Scientist: The target is a type II toxin-antitoxin system RelE/ParE family toxin from Sphingomonas.

Target sequence: MSAASWTRRAKADLARADDYYRTIDPRHAYRIGQAAIAAARFLADYPYAGSVLGGPSRKWRIKHTDYLLIYRVTDDGVEIVRMRHAHENWRTDP

Starting binder: SIEKIVFEYLSRGLREELIKVLEEEAKKLGPLARDNILKYAEDLKGSGGMSKAELMYRAKIFVLRLAPFQELDASSSQ

Co-folded model of the target and the binder:
């Protein structure tokens, strides 16, 4: 049975995205959360769908968002290790 | 369920009572759901004067946002 697990850091990434949008664009906030869960489930069934990133890591764009899941293939499915904004490299730290 | 509580209280105009119930119910839940619920309760404290229709709309969105965190609380993590 395939499964998606989320690291503590990946869960925190999702929570941070939700918190950012919850007051300024709440519909986008719930879209991100719903789409992230759906993407993780999809990857559990199709672990090699994402592009190789380096080492054991792969990346997958979350449909209709600007976020990527960074993940690893496991014996039982996938492990989501980060959720990163695709354009984060030009943002200053909050 | 959190959803049933929220809509029942708001439909009856019990916004302040809902805030108290949410703070108590959050203590019984996993950390991601608890944090999300407590933030919603804080948002409700600042919503005095908001129409029932707007409160109900915001509640609907809150419930949709909460579901992924309830799922993640139920799963193992490393």

All structures and binding effects here come from computation, not measurement.

What happens with leucine in place of the binder's Arg65, which forms a salt bridge with target Asp18 and lies against Arg22, Ala29 and Tyr30?

Colleague: The predicted effect is strongly negative, and the binder has no reliable placement. Leucine cannot pair with target Asp18, which probably matters more than removing a positive charge near Arg22. The starting design remains the parent sequence.

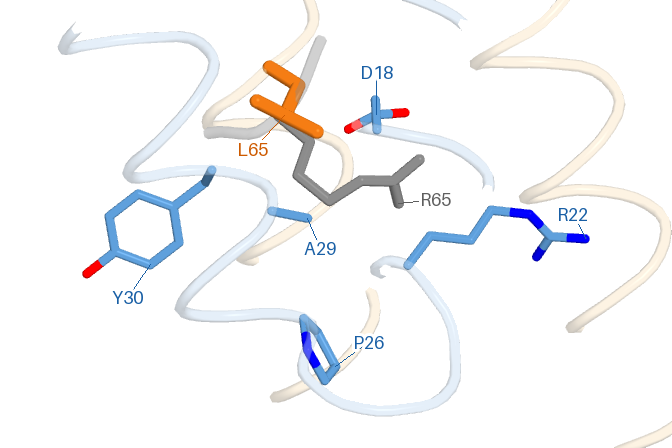
Leucine (orange) in place of binder Arg65 (gray), overlaid on the parent's pose, with target Asp18, Arg22 and Tyr30 in blue. Each close-up shows one of several predicted models, with close polar atoms joined by dashes; only those that persist from model to model count as bonds in the text.

Scientist: And glutamine in place of that same Arg65?

Colleague: The modelled interface deteriorates sharply, again leaving the pose uncertain. Glutamine can hydrogen-bond but is shorter and neutral, so the site seems to need arginine's charge, reach or both.

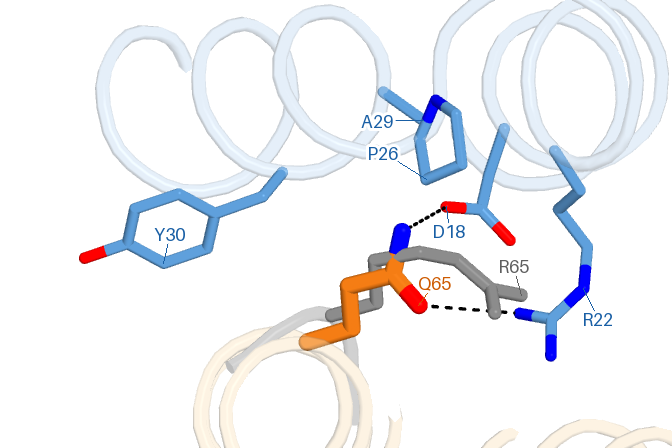
Glutamine in place of binder Arg65, with target Asp18, Arg22 and Tyr30.

Scientist: Binder Leu32, in helix 3, rests against target Lys11. What about isoleucine in its place?

Colleague: That is expected to hurt badly. Isoleucine still meets Lys11, while binder Lys39 stops packing against target Asp19. Branching close to the backbone may disturb the helix, but the contacts hardly explain so large a loss.

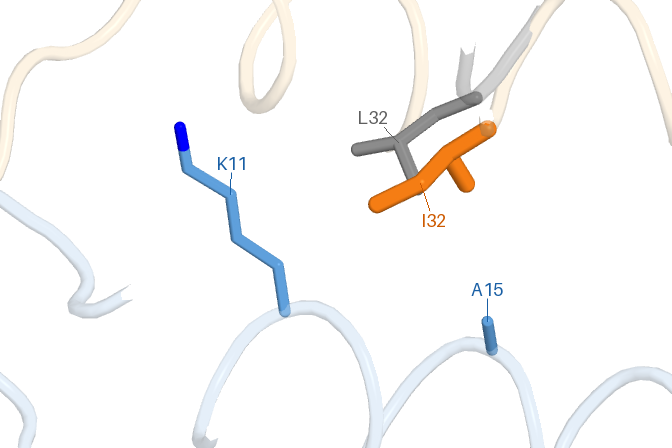
Isoleucine in place of binder Leu32, with target Lys11 and Ala15.

Scientist: What does aspartate in place of Glu8 do? That binder residue, in helix 1, has no lasting contact with the target.

Colleague: The prediction hardly moves. Aspartate keeps the charge and likewise stays clear of the target.

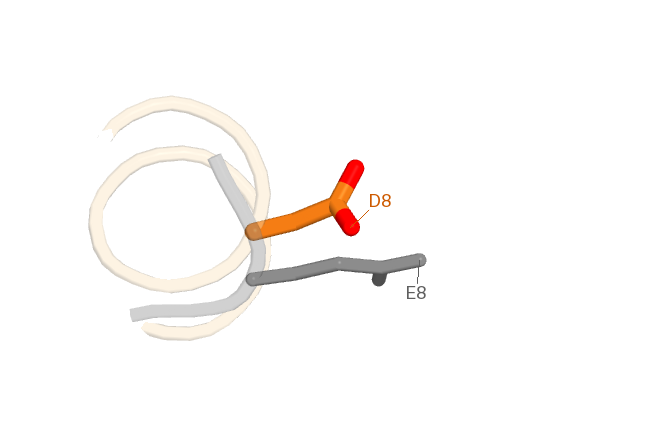
Aspartate in place of binder Glu8, with no target residue near enough to show.

Scientist: In binder helix 4, Leu72 nestles against target Trp6, Lys11 and Ile37, with a backbone hydrogen bond to Lys11. How does arginine fare in its place?

Colleague: The predicted effect is severely negative, and no dependable pose emerges. A long, charged side chain probably suits neither the hydrophobic surface nor the target's positive Lys11.

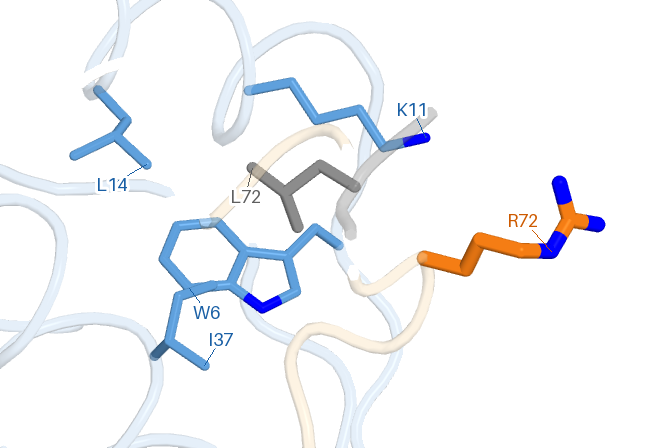
Arginine in place of binder Leu72, overlaid on the parent's pose, with target Trp6, Lys11, Leu14 and Ile37.

Scientist: This round puts valine in place of binder Leu64, which touches target Tyr30 and makes a backbone hydrogen bond to Gln34. What follows?

Colleague: The modelled interface deteriorates. Both contacts survive, but binder Leu72 loses its backbone hydrogen bond to target Lys11. Valine is short and beta-branched, so it may alter how helix 4 sits.

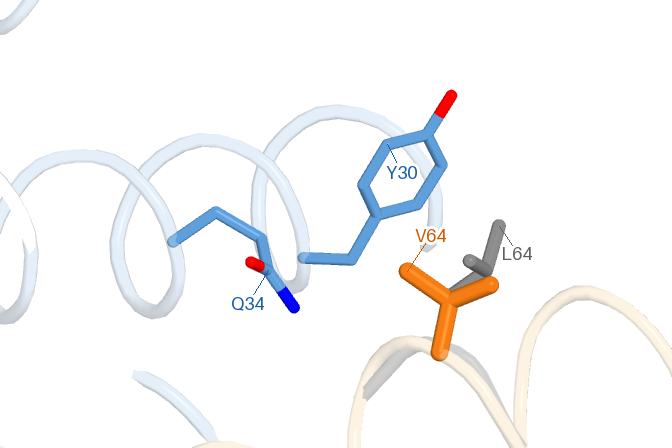
Valine in place of binder Leu64, with target Tyr30 and Gln34.

Scientist: What about valine in place of binder Pro68, which lies against Gly33, Gln34 and Ile37 on a target helix?

Colleague: The modelled interface improves, and this becomes the parent sequence. Valine covers target Tyr30, Gly33 and Ile37. Binder Arg58 gains a hydrogen bond to the backbone of target Thr23, and binder Leu72 reaches target Leu14, although binder Leu64 loses its bond to Gln34. The like charge near target Arg22 is now binder Lys39 instead of Arg65. Proline lacks the backbone NH that helices use, so replacing it may let helix 4 settle better.

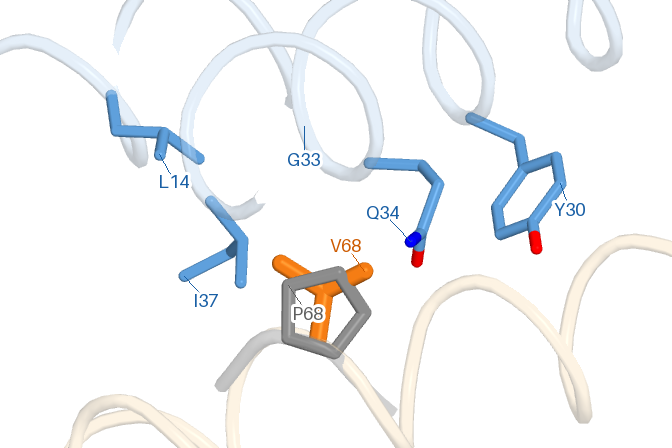
Valine in place of binder Pro68, with target Tyr30, Gly33, Gln34 and Ile37.

Scientist: Binder Ile61, on the same helix, touches target Pro26. What happens with tyrosine in its place?

Colleague: The predicted effect is positive, so Tyr61 joins Val68 in the parent sequence. It lies against target Pro26, Arg27 and Tyr30, and binder Tyr57 now meets Pro26 too. The broad ring probably covers this patch more fully, outweighing the return of binder Arg65's charge near target Arg22.

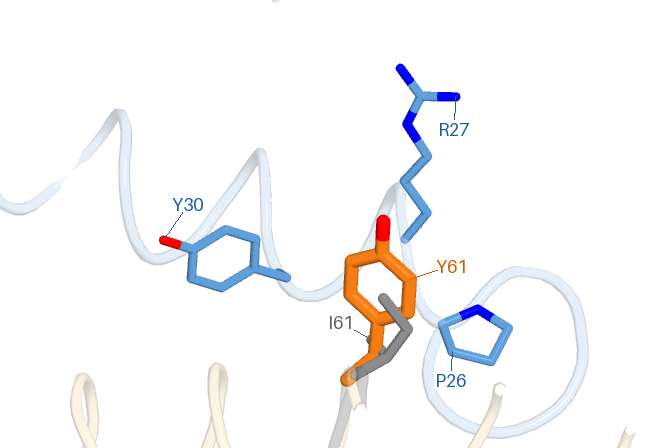
Tyrosine in place of binder Ile61, with target Pro26, Arg27 and Tyr30.

Scientist: And arginine in place of binder Leu64, which now touches only target Tyr30?

Colleague: The predicted effect is neutral, so leucine stays. Arginine also leans on Tyr30, presumably through the hydrocarbon part of its side chain.

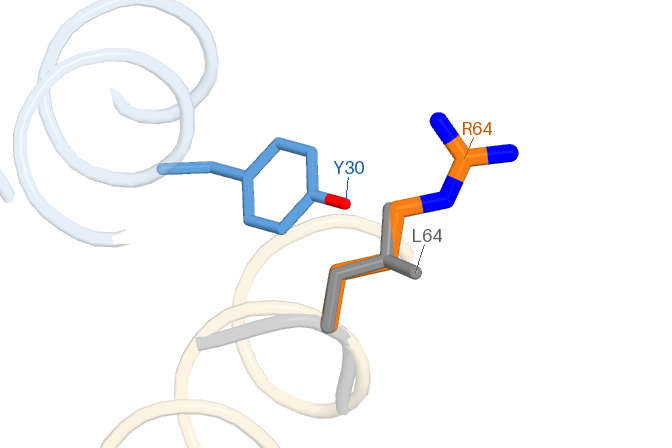
Arginine in place of binder Leu64, with target Tyr30.

Scientist: How about phenylalanine in place of binder Leu72? The leucine now sits among target Trp6, Leu14 and Ile37, keeping its backbone bond to Lys11.

Colleague: That change is expected to hurt. The ring keeps the same hydrophobic neighbours, but the hydrogen bond disappears. Its bulk may push the backbone out of position.

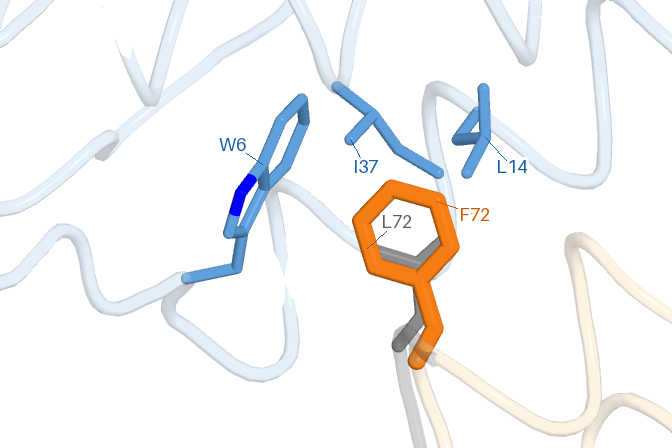
Phenylalanine in place of binder Leu72, with target Trp6, Leu14 and Ile37.

Scientist: Binder Tyr61 spans target Pro26, Arg27 and Tyr30. What does phenylalanine do in its place?

Colleague: The modelled interface holds steady, and the parent sequence keeps tyrosine. Phenylalanine touches the same residues, suggesting that the ring does the work and the hydroxyl adds little.

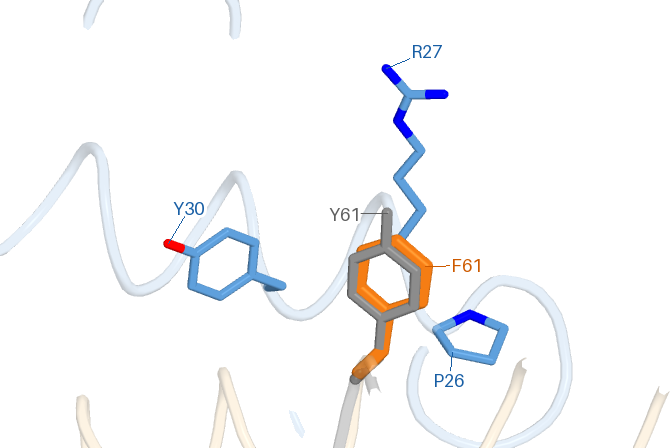
Phenylalanine in place of binder Tyr61, with target Pro26, Arg27 and Tyr30.

Scientist: In the binder's tail, Ser77 only grazes target Trp6, Thr7, Arg8 and Glu79. What about alanine in its place?

Colleague: It is expected to neither help nor hurt. Alanine makes no persistent contact, so the serine hydroxyl probably contributes little in this parent.

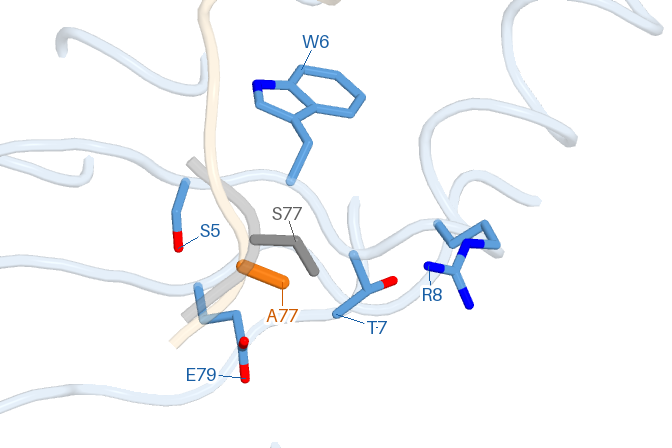
Alanine in place of binder Ser77, with target Trp6, Thr7, Arg8 and Glu79.

Scientist: This round has lysine in place of binder Glu71, which touches target Ile37 and forms a salt bridge with Arg41. What is the result?

Colleague: The prediction is essentially unchanged, although lysine keeps neither contact. Perhaps the salt bridge is exposed to water, where charge pairs often bring little net benefit.

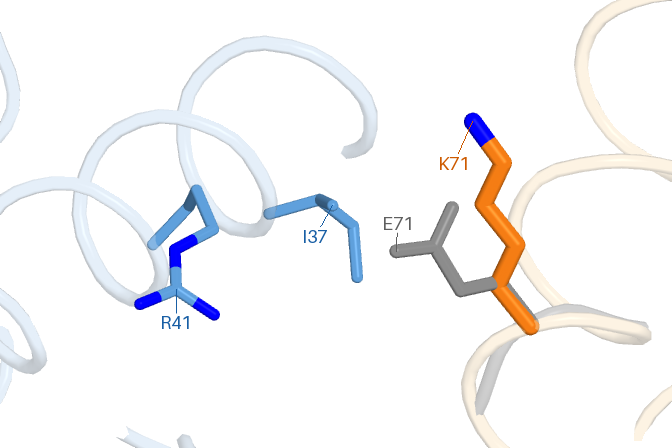
Lysine in place of binder Glu71, with target Ile37 and Arg41.

Scientist: And histidine in place of binder Arg58, which hydrogen-bonds to the backbone of target Thr23?

Colleague: The modelled interface is about as good as before. Histidine gives up that bond and rests against target Thr23 and Pro26, which may be an even trade.

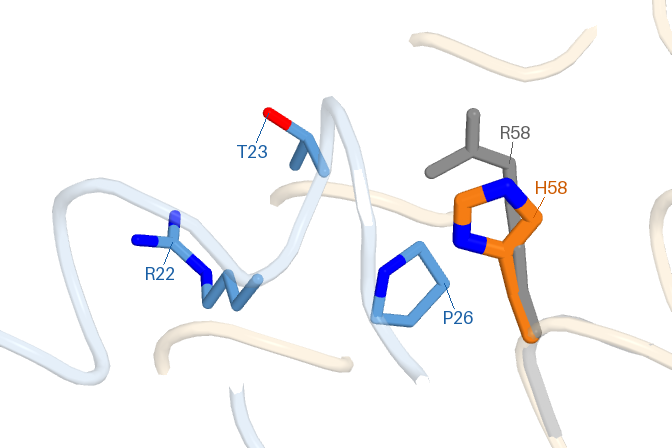
Histidine in place of binder Arg58, with target Arg22, Thr23 and Pro26.

Scientist: The binder's terminal Gln78 just brushes target Ser5 and Glu79. How does asparagine do in its place?

Colleague: There is no appreciable predicted effect. Asparagine lies against Glu79 and hydrogen-bonds to it, but a contact from a presumably mobile chain end may be worth little.

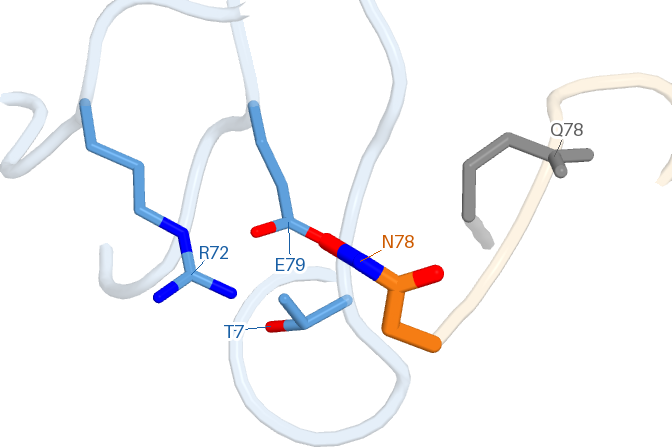
Asparagine in place of binder Gln78, with the parent overlaid on the new pose beside target Thr7, Arg72 and Glu79.

Scientist: What about tryptophan in place of binder Leu72, with its packing against target Trp6, Leu14 and Ile37 and its backbone bond to Lys11?

Colleague: The modelled interface deteriorates greatly. Tryptophan keeps those hydrophobic neighbours and also presses on target Lys11 and Ala36, but loses the hydrogen bond. It fares worse than phenylalanine, which suggests a size limit: touching more residues need not mean fitting better.

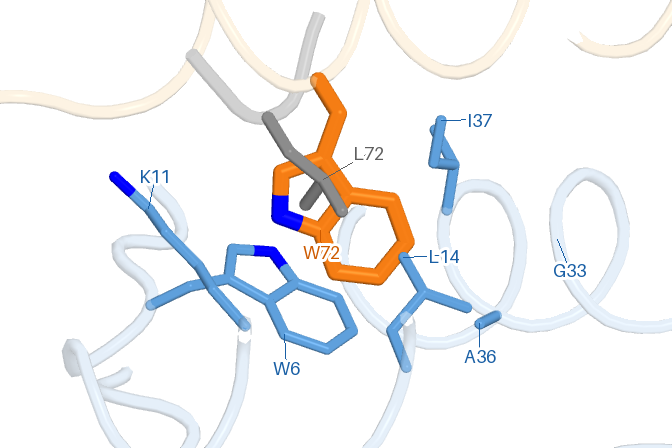
Tryptophan in place of binder Leu72, with target Trp6, Lys11, Leu14, Ala36 and Ile37.

Scientist: And glutamate in place of binder Ser77, the tail residue that skims the target around Trp6 and Glu79?

Colleague: The prediction stays level. Glutamate has only glancing contact with target Ser5, Trp6, Lys11 and Glu79, probably too little for its charge to matter.

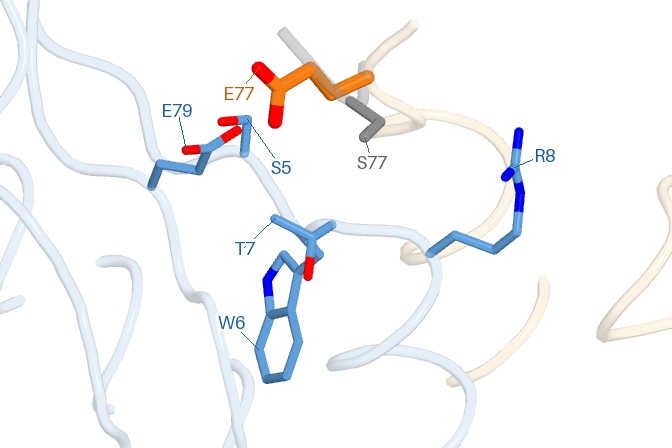
Glutamate in place of binder Ser77, with target Ser5, Trp6, Arg8 and Glu79.

Scientist: What happens with methionine in place of binder Leu64, beside target Tyr30?

Colleague: The predicted effect is negligible, and the Tyr30 contact remains. Leucine, arginine and methionine all serve where valine falls short, so reach or the absence of beta-branching seems to be what counts.

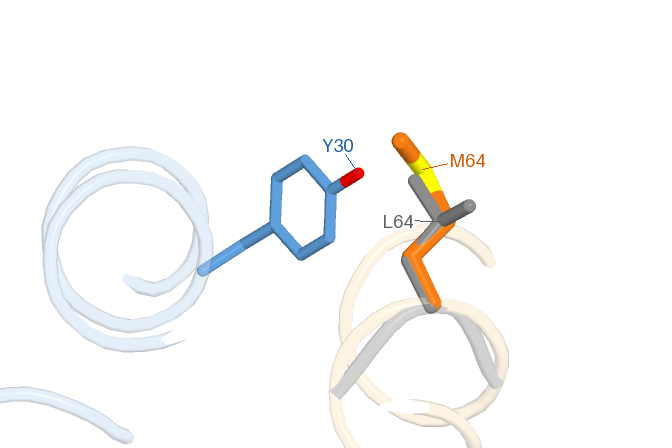
Methionine in place of binder Leu64, with target Tyr30.

Scientist: How about aspartate in place of binder Tyr61, whose ring covers target Pro26, Arg27 and Tyr30?

Colleague: That is expected to hurt a great deal. Aspartate still touches Pro26 and forms a salt bridge with Arg27, but leaves Tyr30. Binder Tyr57 loses target Pro26, binder Arg58 loses its bond to target Thr23, and binder Lys39's charge is no longer close to target Arg22. The new charge pair apparently cannot replace the ring's packing.

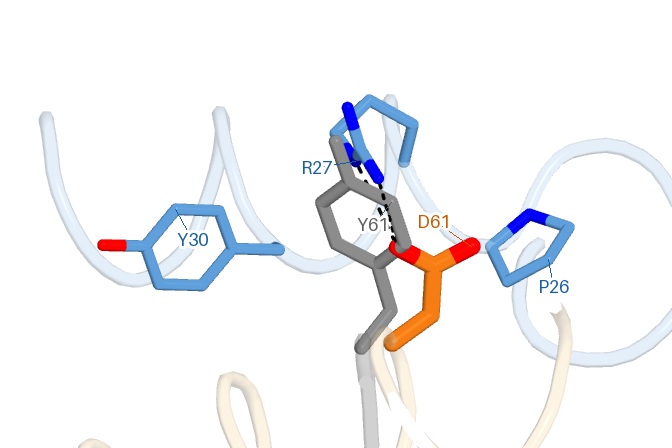
Aspartate in place of binder Tyr61, with target Pro26, Arg27 and Tyr30.

Scientist: Which design comes out best overall?

Colleague: The binder with valine in place of Pro68 and tyrosine in place of Ile61, the only changes carried forward. Its interface is modelled with confidence and is predicted to be far better than the starting one.

Final binder: SIEKIVFEYLSRGLREELIKVLEEEAKKLGPLARDNILKYAEDLKGSGGMSKAELMYRAKYFVLRLAVFQELDASSSQ

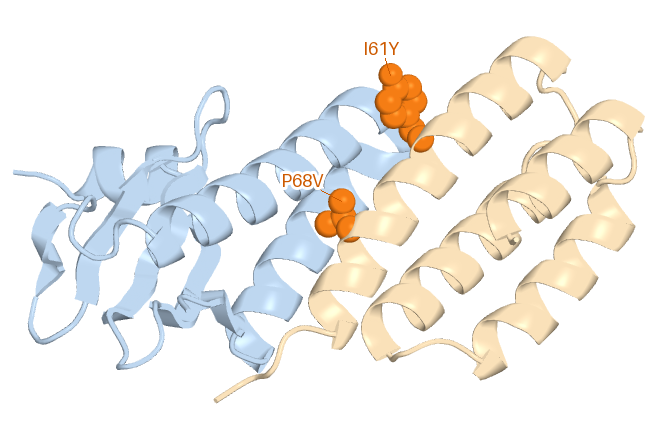
The final complex, with the target pale blue, the binder pale orange, and binder Tyr61 and Val68 as orange spheres.

Scientist: So what does this target want from a binder?

Colleague: The predictions favor an interface carried mainly by binder helix 4. That means an aromatic ring at 61 over target Pro26, Arg27 and Tyr30, and arginine at 65 paired with target Asp18. They prefer valine to proline at 68, facing target Gly33 and Ile37, and leucine at 72 among target Trp6, Leu14 and Ile37. Position 64 accepts several longer side chains, while 32 in helix 3 prefers leucine to isoleucine.

Binder Asn36, Lys39 and Asp43 make polar contacts with target Asp18, Asp19 and Arg22, and binder Phe69 covers target Leu14 and Ala15, but no round tests their importance. The changes at binder positions 8, 58, 71, 77 and 78 make little predicted difference.

On the binder, the predictions argue against removing Arg65, beta-branching at 32 or 64, aspartate at 61, and arginine or a bulky ring at 72.